User: The target is an HMA domain-containing protein from Bacteroidaceae: MKRIGLLFLLAVALGSLNVSAKDMRKVIFKVQQMHCEMCEKKVKDNISFEKGLKKLDTDVKTRTVTIVYDADKTSVDKLKEGFAKFDYEAKVISDSPLKKKK

The starting minibinder is: SILKIAKRGQDRMEEVLGDPDFHENANDRLKKFIGLLERNAKEYPEFKKFIKKLKKLLKKSEKNEKKSRKYYRKAMKVYAKAVKVVEKKEAANQ

Structure prediction before any mutation:
Amino acid sequence: MKRIGLLFLLAVALGSLNVSAKDMRKVIFKVQQMHCEMCEKKVKDNISFEKGLKKLDTDVKTRTVTIVYDADKTSVDKLKEGFAKFDYEAKVISDSPLKKKK
Amino acid sequence: SILKIAKRGQDRMEEVLGDPDFHENANDRLKKFIGLLERNAKEYPEFKKFIKKLKKLLKKSEKNEKKSRKYYRKAMKVYAKAVKVVEKKEAANQ
Repeated sequence: MKRIGLLFLLAVALGSLNVSAKDMRKVIFKVQQMHCEMCEKKVKDNISFEKGLKKLDTDVKTRTVTIVYDADKTSVDKLKEGFAKFDYEAKVISDSPLKKKK
Repeated sequence: SILKIAKRGQDRMEEVLGDPDFHENANDRLKKFIGLLERNAKEYPEFKKFIKKLKKLLKKSEKNEKKSRKYYRKAMKVYAKAVKVVEKKEAANQ
């Protein structure tokens, strides 16, 4: 009955050790429709404010869009829906955890 | 339309104020808002003065983290004026 203090201290310590950085991921989409600078502007304008999006990089030459996102707030499927809202199809090339720099 | 996008950006500005990670996110969000105005400044020349004001507020926010919430609130007011410009131009075209 009187072991609550020790278990509580262990739980607090374990809980503190389990506090981690946000679950950040990087997805690369192929967006065939992004073949020019005006298409690139359309992507940037329509996607930049998607919930959970942290970084956005576009490359017209390869027709790719790279997104760093918070996996607790959004998902690859929700990001694909964001492209579909302006009639662009985004196909996943890759999706992987983002490692912290340094 | 640009109006829809601008209003979505306004919602994101308000969301960041309530975010417990405000200081990690605010300056990057300001950069995204500035980017939107810059990409559309040819169509909306009024954005040039708002961009100038937002860039000054971003620099102040980067220099003084303790006051970054104050500068961000000021930036929200400037951005709201940009949204109003878009609203007026879309209404005039109907």

Where do they meet?

Advisor: The binder's first two helices lie against a target helix carrying K41, K44, D45 and N46, the following loop around F49, and a strand beginning at K54. The site is rich in lysines, with acidic D45 and aromatic F49 each meeting several binder side chains. All structures and outcomes here are computed, so experiments might show something different.

User: The first round mutates the binder from R to Y at position 39. What happens?

Advisor: Binder R39, in helix 2, rests against target K41 and K44 and forms a salt bridge with D45. The mutation is predicted to be severely damaging. No reliable bound arrangement emerges, but losing the charge pair is a plausible cause.

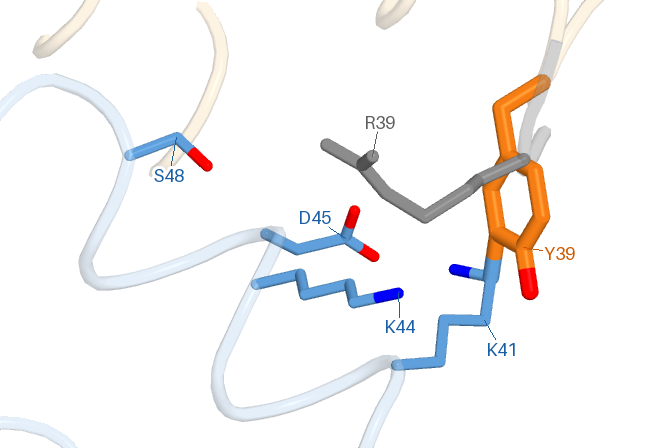
R to Y at position 39, with the old side chain gray, the new one orange, and target K41, K44, D45 and S48 blue. Dashes in these pictures mark polar contacts in a single prediction; the discussion ignores those that don't recur across predictions.

User: What about R to K at position 39?

Advisor: This keeps a positive charge where arginine pairs with target D45. It is strongly disfavored by the calculation, and the binder cannot be placed with confidence. Charge alone seems insufficient, perhaps because lysine lacks arginine's reach and its flat, hydrogen-bonding guanidinium group.

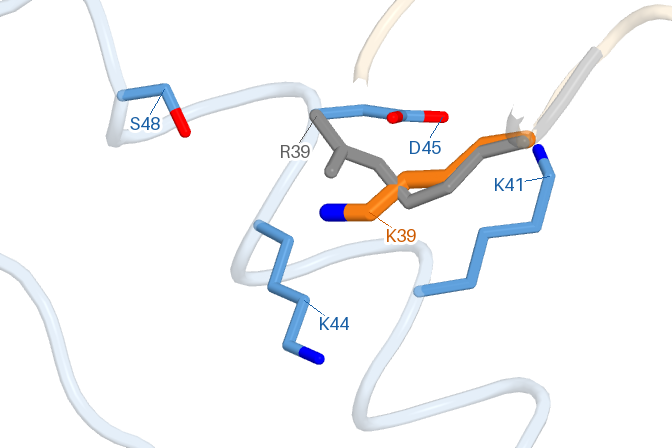
R to K at position 39, overlaid on the earlier pose beside target K41, K44 and D45.

User: And R to M at position 39?

Advisor: Methionine offers a flexible, neutral chain where arginine meets target K41, K44 and D45. The variant is expected to be a much weaker binder. Its placement is uncertain, though a nonpolar chain apparently cannot replace the salt bridge. The start remains the running best.

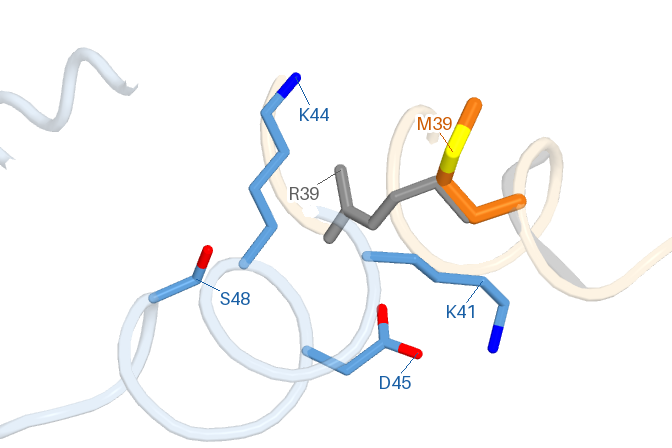
R to M at position 39, overlaid on the earlier pose beside target K41, K44 and D45.

User: How does I to K at position 5 fare?

Advisor: Binder I5, in helix 1, touches target D45, N46 and F49. The variant underperforms in silico and is set aside. Lysine still meets D45 and N46 but loses F49, and its charge may be unwelcome near such a basic surface.

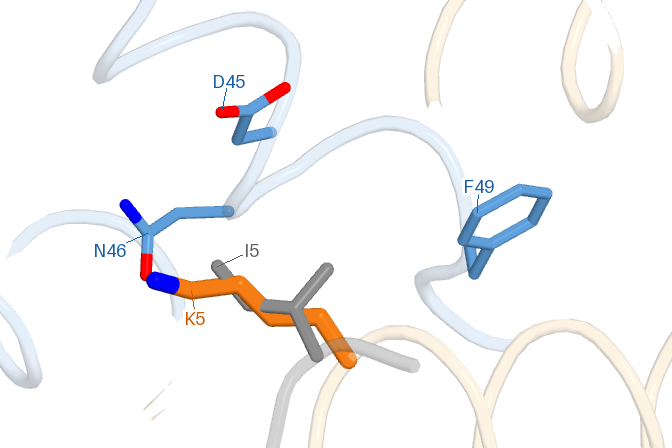
I to K at position 5, with target D45, N46 and F49.

User: What does L to F at position 36 do?

Advisor: Binder L36, in helix 2, sits against target D45 and F49. The mutation is predicted to be advantageous and joins the running best. Phenylalanine keeps both partners, while binder R12 loses contact with target K51. The larger ring probably fills the space beside F49 more fully.

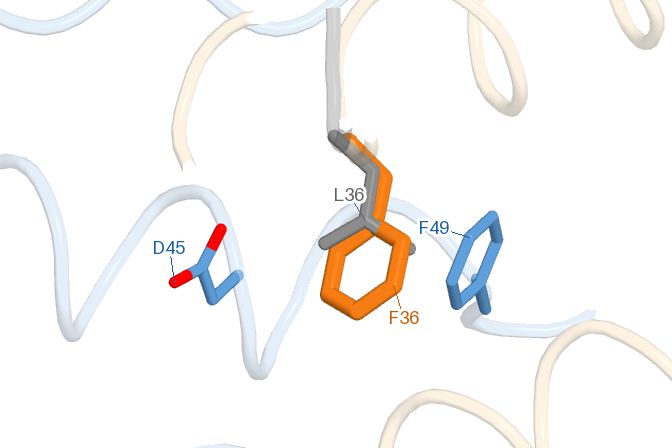
L to F at position 36, with target D45 and F49.

User: With binder F36 in place, what about R to K at position 39?

Advisor: The arginine still lies along target K41 and K44 and pairs with D45. Lysine is again heavily disfavored by the calculation, with no dependable pose. The neighboring phenylalanine does not appear to relax the need for arginine.

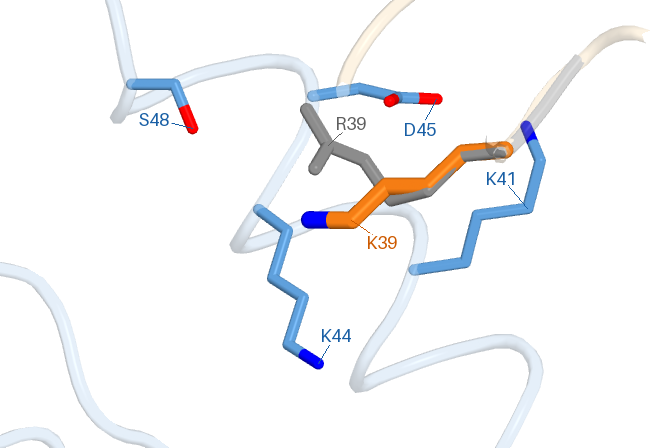
R to K at position 39, superimposed on the earlier pose near target K41, K44 and D45.

User: The next round is R to W at position 12. What is predicted?

Advisor: Binder R12, in helix 1, leans on target F49 and hydrogen-bonds to its backbone. The variant is expected to be a far weaker binder, so arginine stays. Tryptophan still touches F49 but bonds to the backbone of target L53 instead, and binder K32 loses its bond to target K54. The rigid, bulky ring may disturb the fit around this loop.

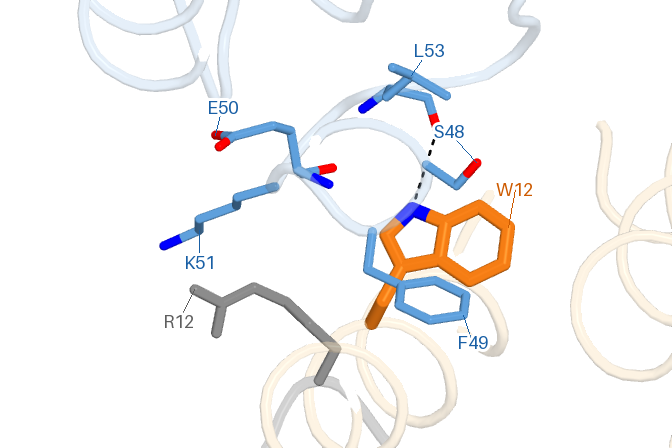
R to W at position 12, with target F49, K51 and L53.

User: And L to V at position 30?

Advisor: Binder L30 is in helix 2 and makes no lasting contact with the target. The mutation is predicted to be tolerated, without a gain, and is not kept. Valine also stays off the interface, which probably explains the indifference.

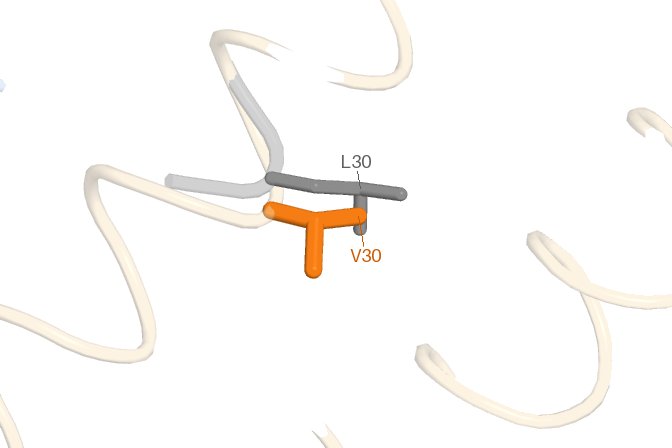
L to V at position 30, with no target residue near enough to show.

User: What about R to L at position 39?

Advisor: A branched hydrocarbon replaces the arginine that meets target K41, K44 and D45. The variant underperforms by a wide margin in silico. Leucine touches all three but cannot form the salt bridge. Binder R12 also trades packing against target F49 for K51, and binder F36 loses target D45. Simply occupying this space seems inadequate without arginine's polar tip.

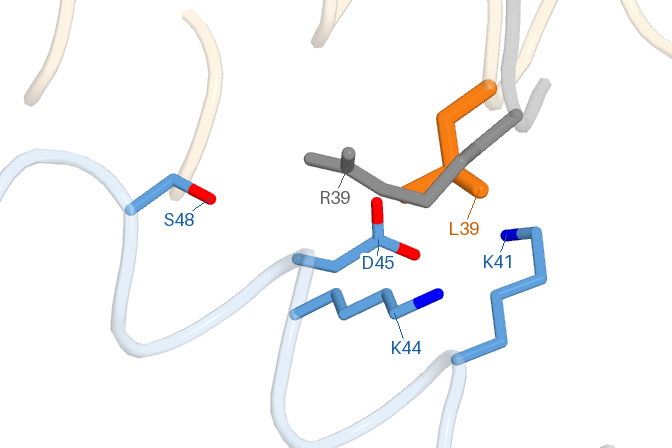
R to L at position 39, with target K41, K44 and D45.

User: How about K to L at position 32?

Advisor: Binder K32, in helix 2, contacts target L53 and hydrogen-bonds to the backbone of K54. Leucine is favored by the calculation and is carried forward. It keeps the L53 contact and gives up the hydrogen bond. Binder R29 now touches target K54, while binder D21 loses its salt bridge with target K22. A nonpolar side chain likely suits L53, and removing a positive charge may ease repulsion from the target's lysines.

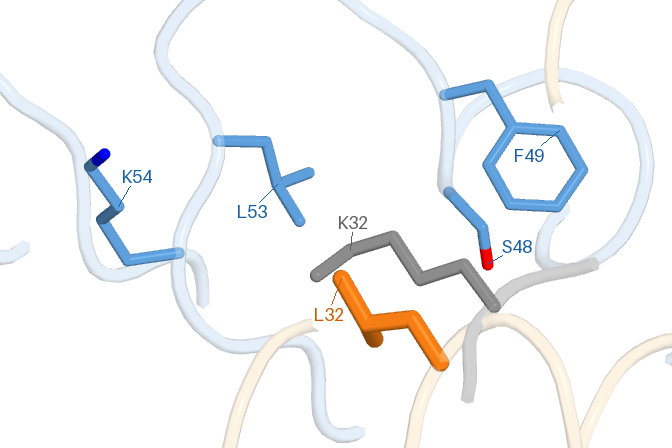
K to L at position 32, with target F49, L53 and K54.

User: What follows from E to K at position 62?

Advisor: Binder E62, in helix 3, has no consistent target partner. The charge reversal is neutral in silico and is not adopted. Lysine finds no partner either, which may be why it matters little. Elsewhere, binder D28 gains contact with target K55, and binder R8 loses its bond to the backbone of target N46.

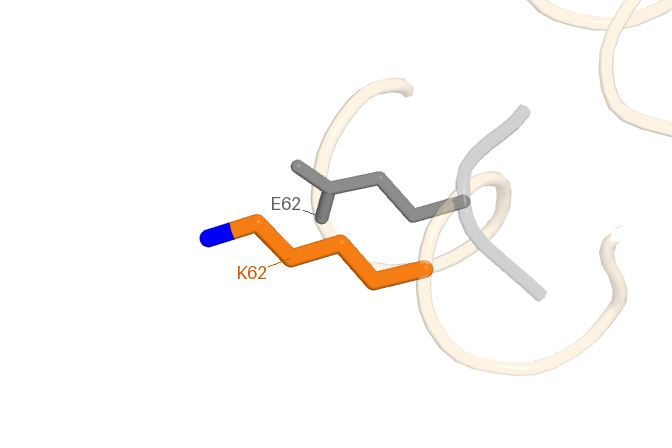
E to K at position 62, with no target residue close enough to draw.

User: And D to H at position 21?

Advisor: Binder D21, in the loop between the first two helices, now sits near the similarly charged target D70. The mutation is predicted to be tolerated, leaving the running best unchanged. Histidine only grazes target S20, and binder D28 picks up target K55. Any relief of repulsion seems too small to matter.

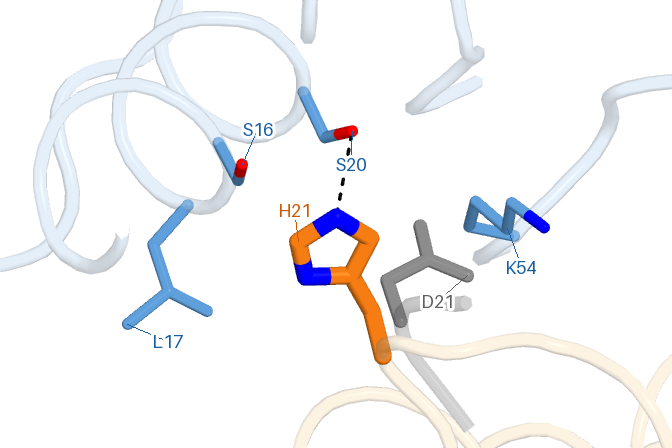
D to H at position 21, with target S16, L17, S20 and K54.

User: What does N to M at position 40 do?

Advisor: Binder N40, in helix 2, hydrogen-bonds to target K41 and D45. The mutation is predicted to be damaging and is dropped. Methionine scarcely reaches either residue, and binder R39 ends up near the positive charge of target K44. Binder I5, R8 and D19 also lose contacts with target D45, N46 and K73, respectively. Asparagine's amide both donates and accepts hydrogen bonds, which may help hold the helix in position.

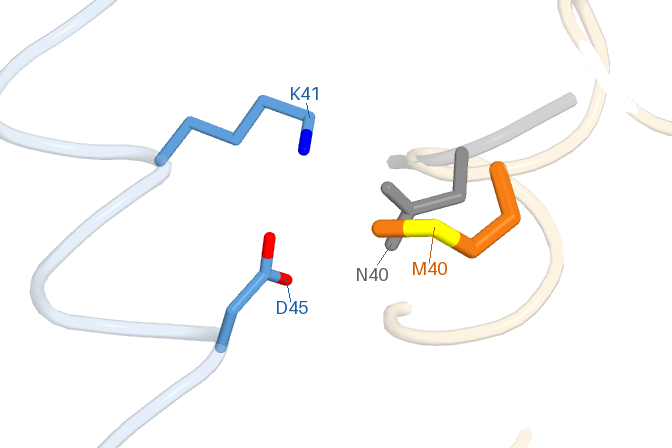
N to M at position 40, with target K41 and D45.

User: How does F to Q at position 33 fare?

Advisor: Binder F33, in helix 2, rests against target F49. The variant outperforms the running best in silico and takes its place. Glutamine maintains the F49 contact. Binder D28 gains target K55, while binder R8 and R29 lose their contacts with target N46 and K54, respectively. These changes do not clearly explain the gain, though a slimmer side chain might fit better beside binder F36.

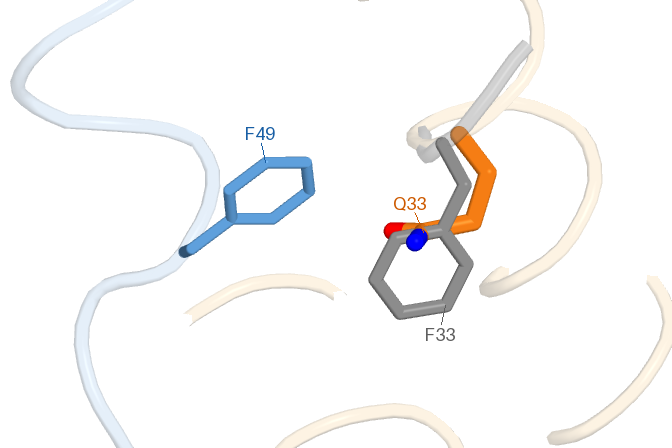
F to Q at position 33, with target F49.

User: What about R to L at position 29?

Advisor: Binder R29, in helix 2, hydrogen-bonds to the backbone of target L53. The variant is expected to bind about equally well and is not retained. Leucine settles against target F49 instead. Binder E24 and D28 replace D19 as salt-bridge partners of target K54, and binder I5 gains target N46. Meanwhile, binder R12 loses its bond to target F49, and D28 leaves target K55. The gains and losses may cancel.

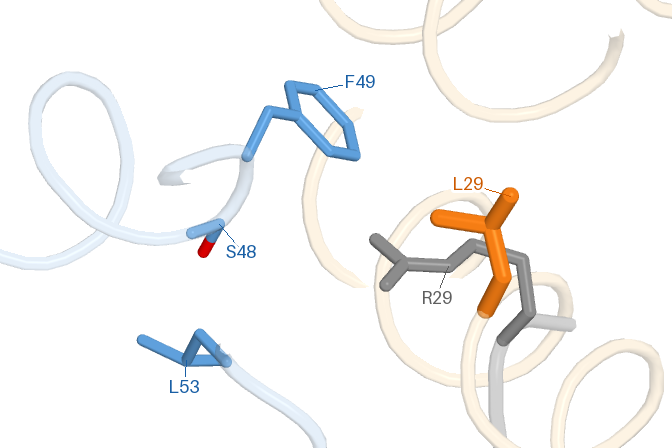
R to L at position 29, with target S48, F49 and L53.

User: And D to K at position 28?

Advisor: Binder D28, in helix 2, lies against target K55. The mutation is neither favored nor disfavored by the calculation, so aspartate stays. Lysine merely brushes target K54, suggesting that this position contributes little with either charge.

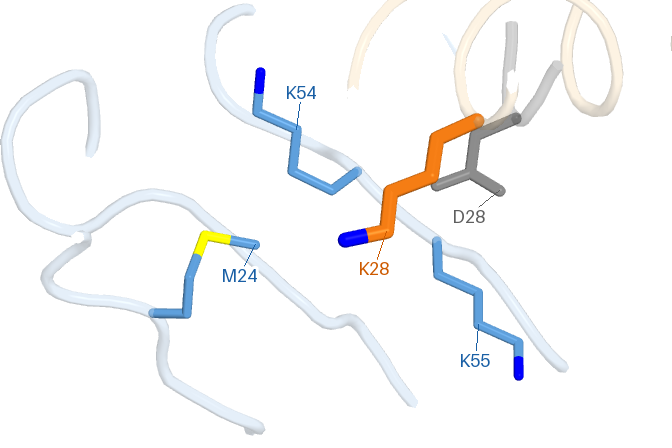
D to K at position 28, with target M24, K54 and K55.

User: What happens with I to Q at position 5?

Advisor: In the running best, binder I5 touches target D45 and F49. Glutamine is predicted to be tolerated but is not carried forward. It keeps D45 and loses F49, while binder R8 gains a hydrogen bond to the F49 backbone and a salt bridge with target E50. Lysine here also loses F49, so glutamine's milder outcome may reflect its neutrality or those compensating contacts, although the surrounding design differs too.

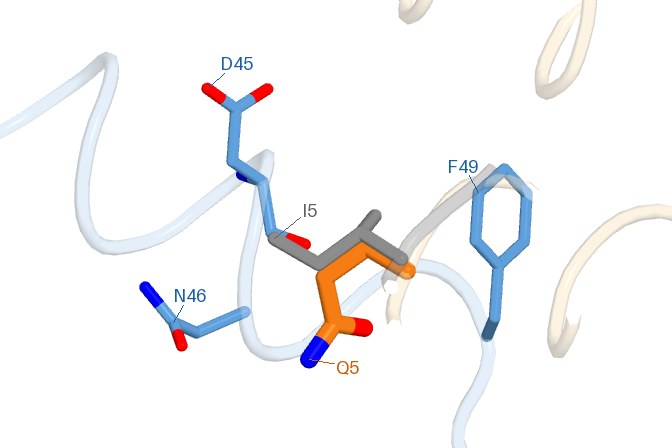
I to Q at position 5, with target D45, N46 and F49.

User: How about R to V at position 8?

Advisor: Binder R8, in helix 1, lies alongside target F49. The variant performs about the same in silico, and the running best stands. Valine hardly reaches F49, so this contact appears dispensable, perhaps because other binder residues already surround the ring.

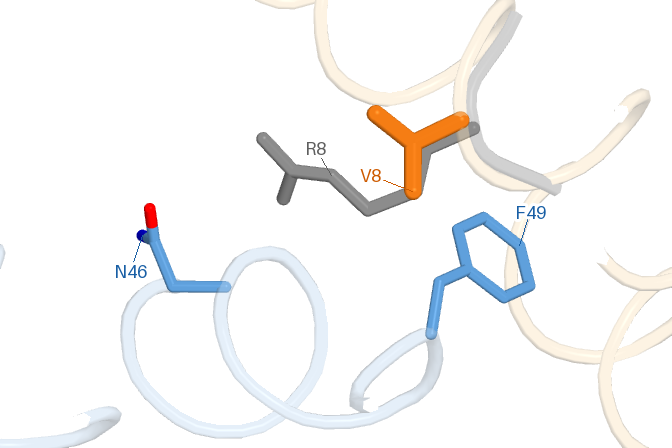
R to V at position 8, with target N46 and F49.

User: Which design ranks highest overall?

Advisor: It combines L to F at position 36, K to L at position 32 and F to Q at position 33. It is expected to be a much stronger binder than the start, and its interface is modelled with confidence.

Its sequence is: SILKIAKRGQDRMEEVLGDPDFHENANDRLKLQIGFLERNAKEYPEFKKFIKKLKKLLKKSEKNEKKSRKYYRKAMKVYAKAVKVVEKKEAANQ

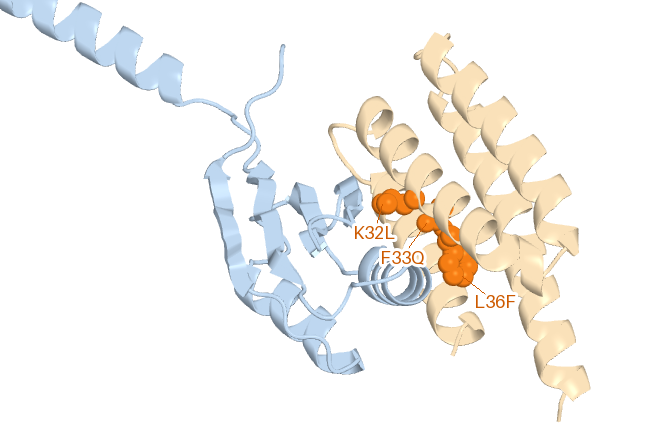
The final complex, with the target pale blue, the binder pale orange and side chains that differ from the start as orange spheres.

User: What does this target want from a binder?

Advisor: The predictions favor a specific polar grip around target K41 and D45. That means arginine at binder position 39, where tyrosine, lysine, methionine and leucine are all strongly disfavored, and hydrogen-bonding asparagine rather than methionine at 40.

Around target F49, they favor an aromatic ring at binder position 36, glutamine over phenylalanine at 33, and arginine at 12 reaching the loop backbone. Against target L53, nonpolar leucine is preferred to lysine at binder position 32.

Binder positions 8, 21, 28, 29, 30 and 62 accept the substitutions tried, and position 5 accepts glutamine. The changes to avoid, by these predictions, are replacing binder R39, removing the hydrogen bonds at 40, and placing bulky tryptophan at 12 or lysine at 5.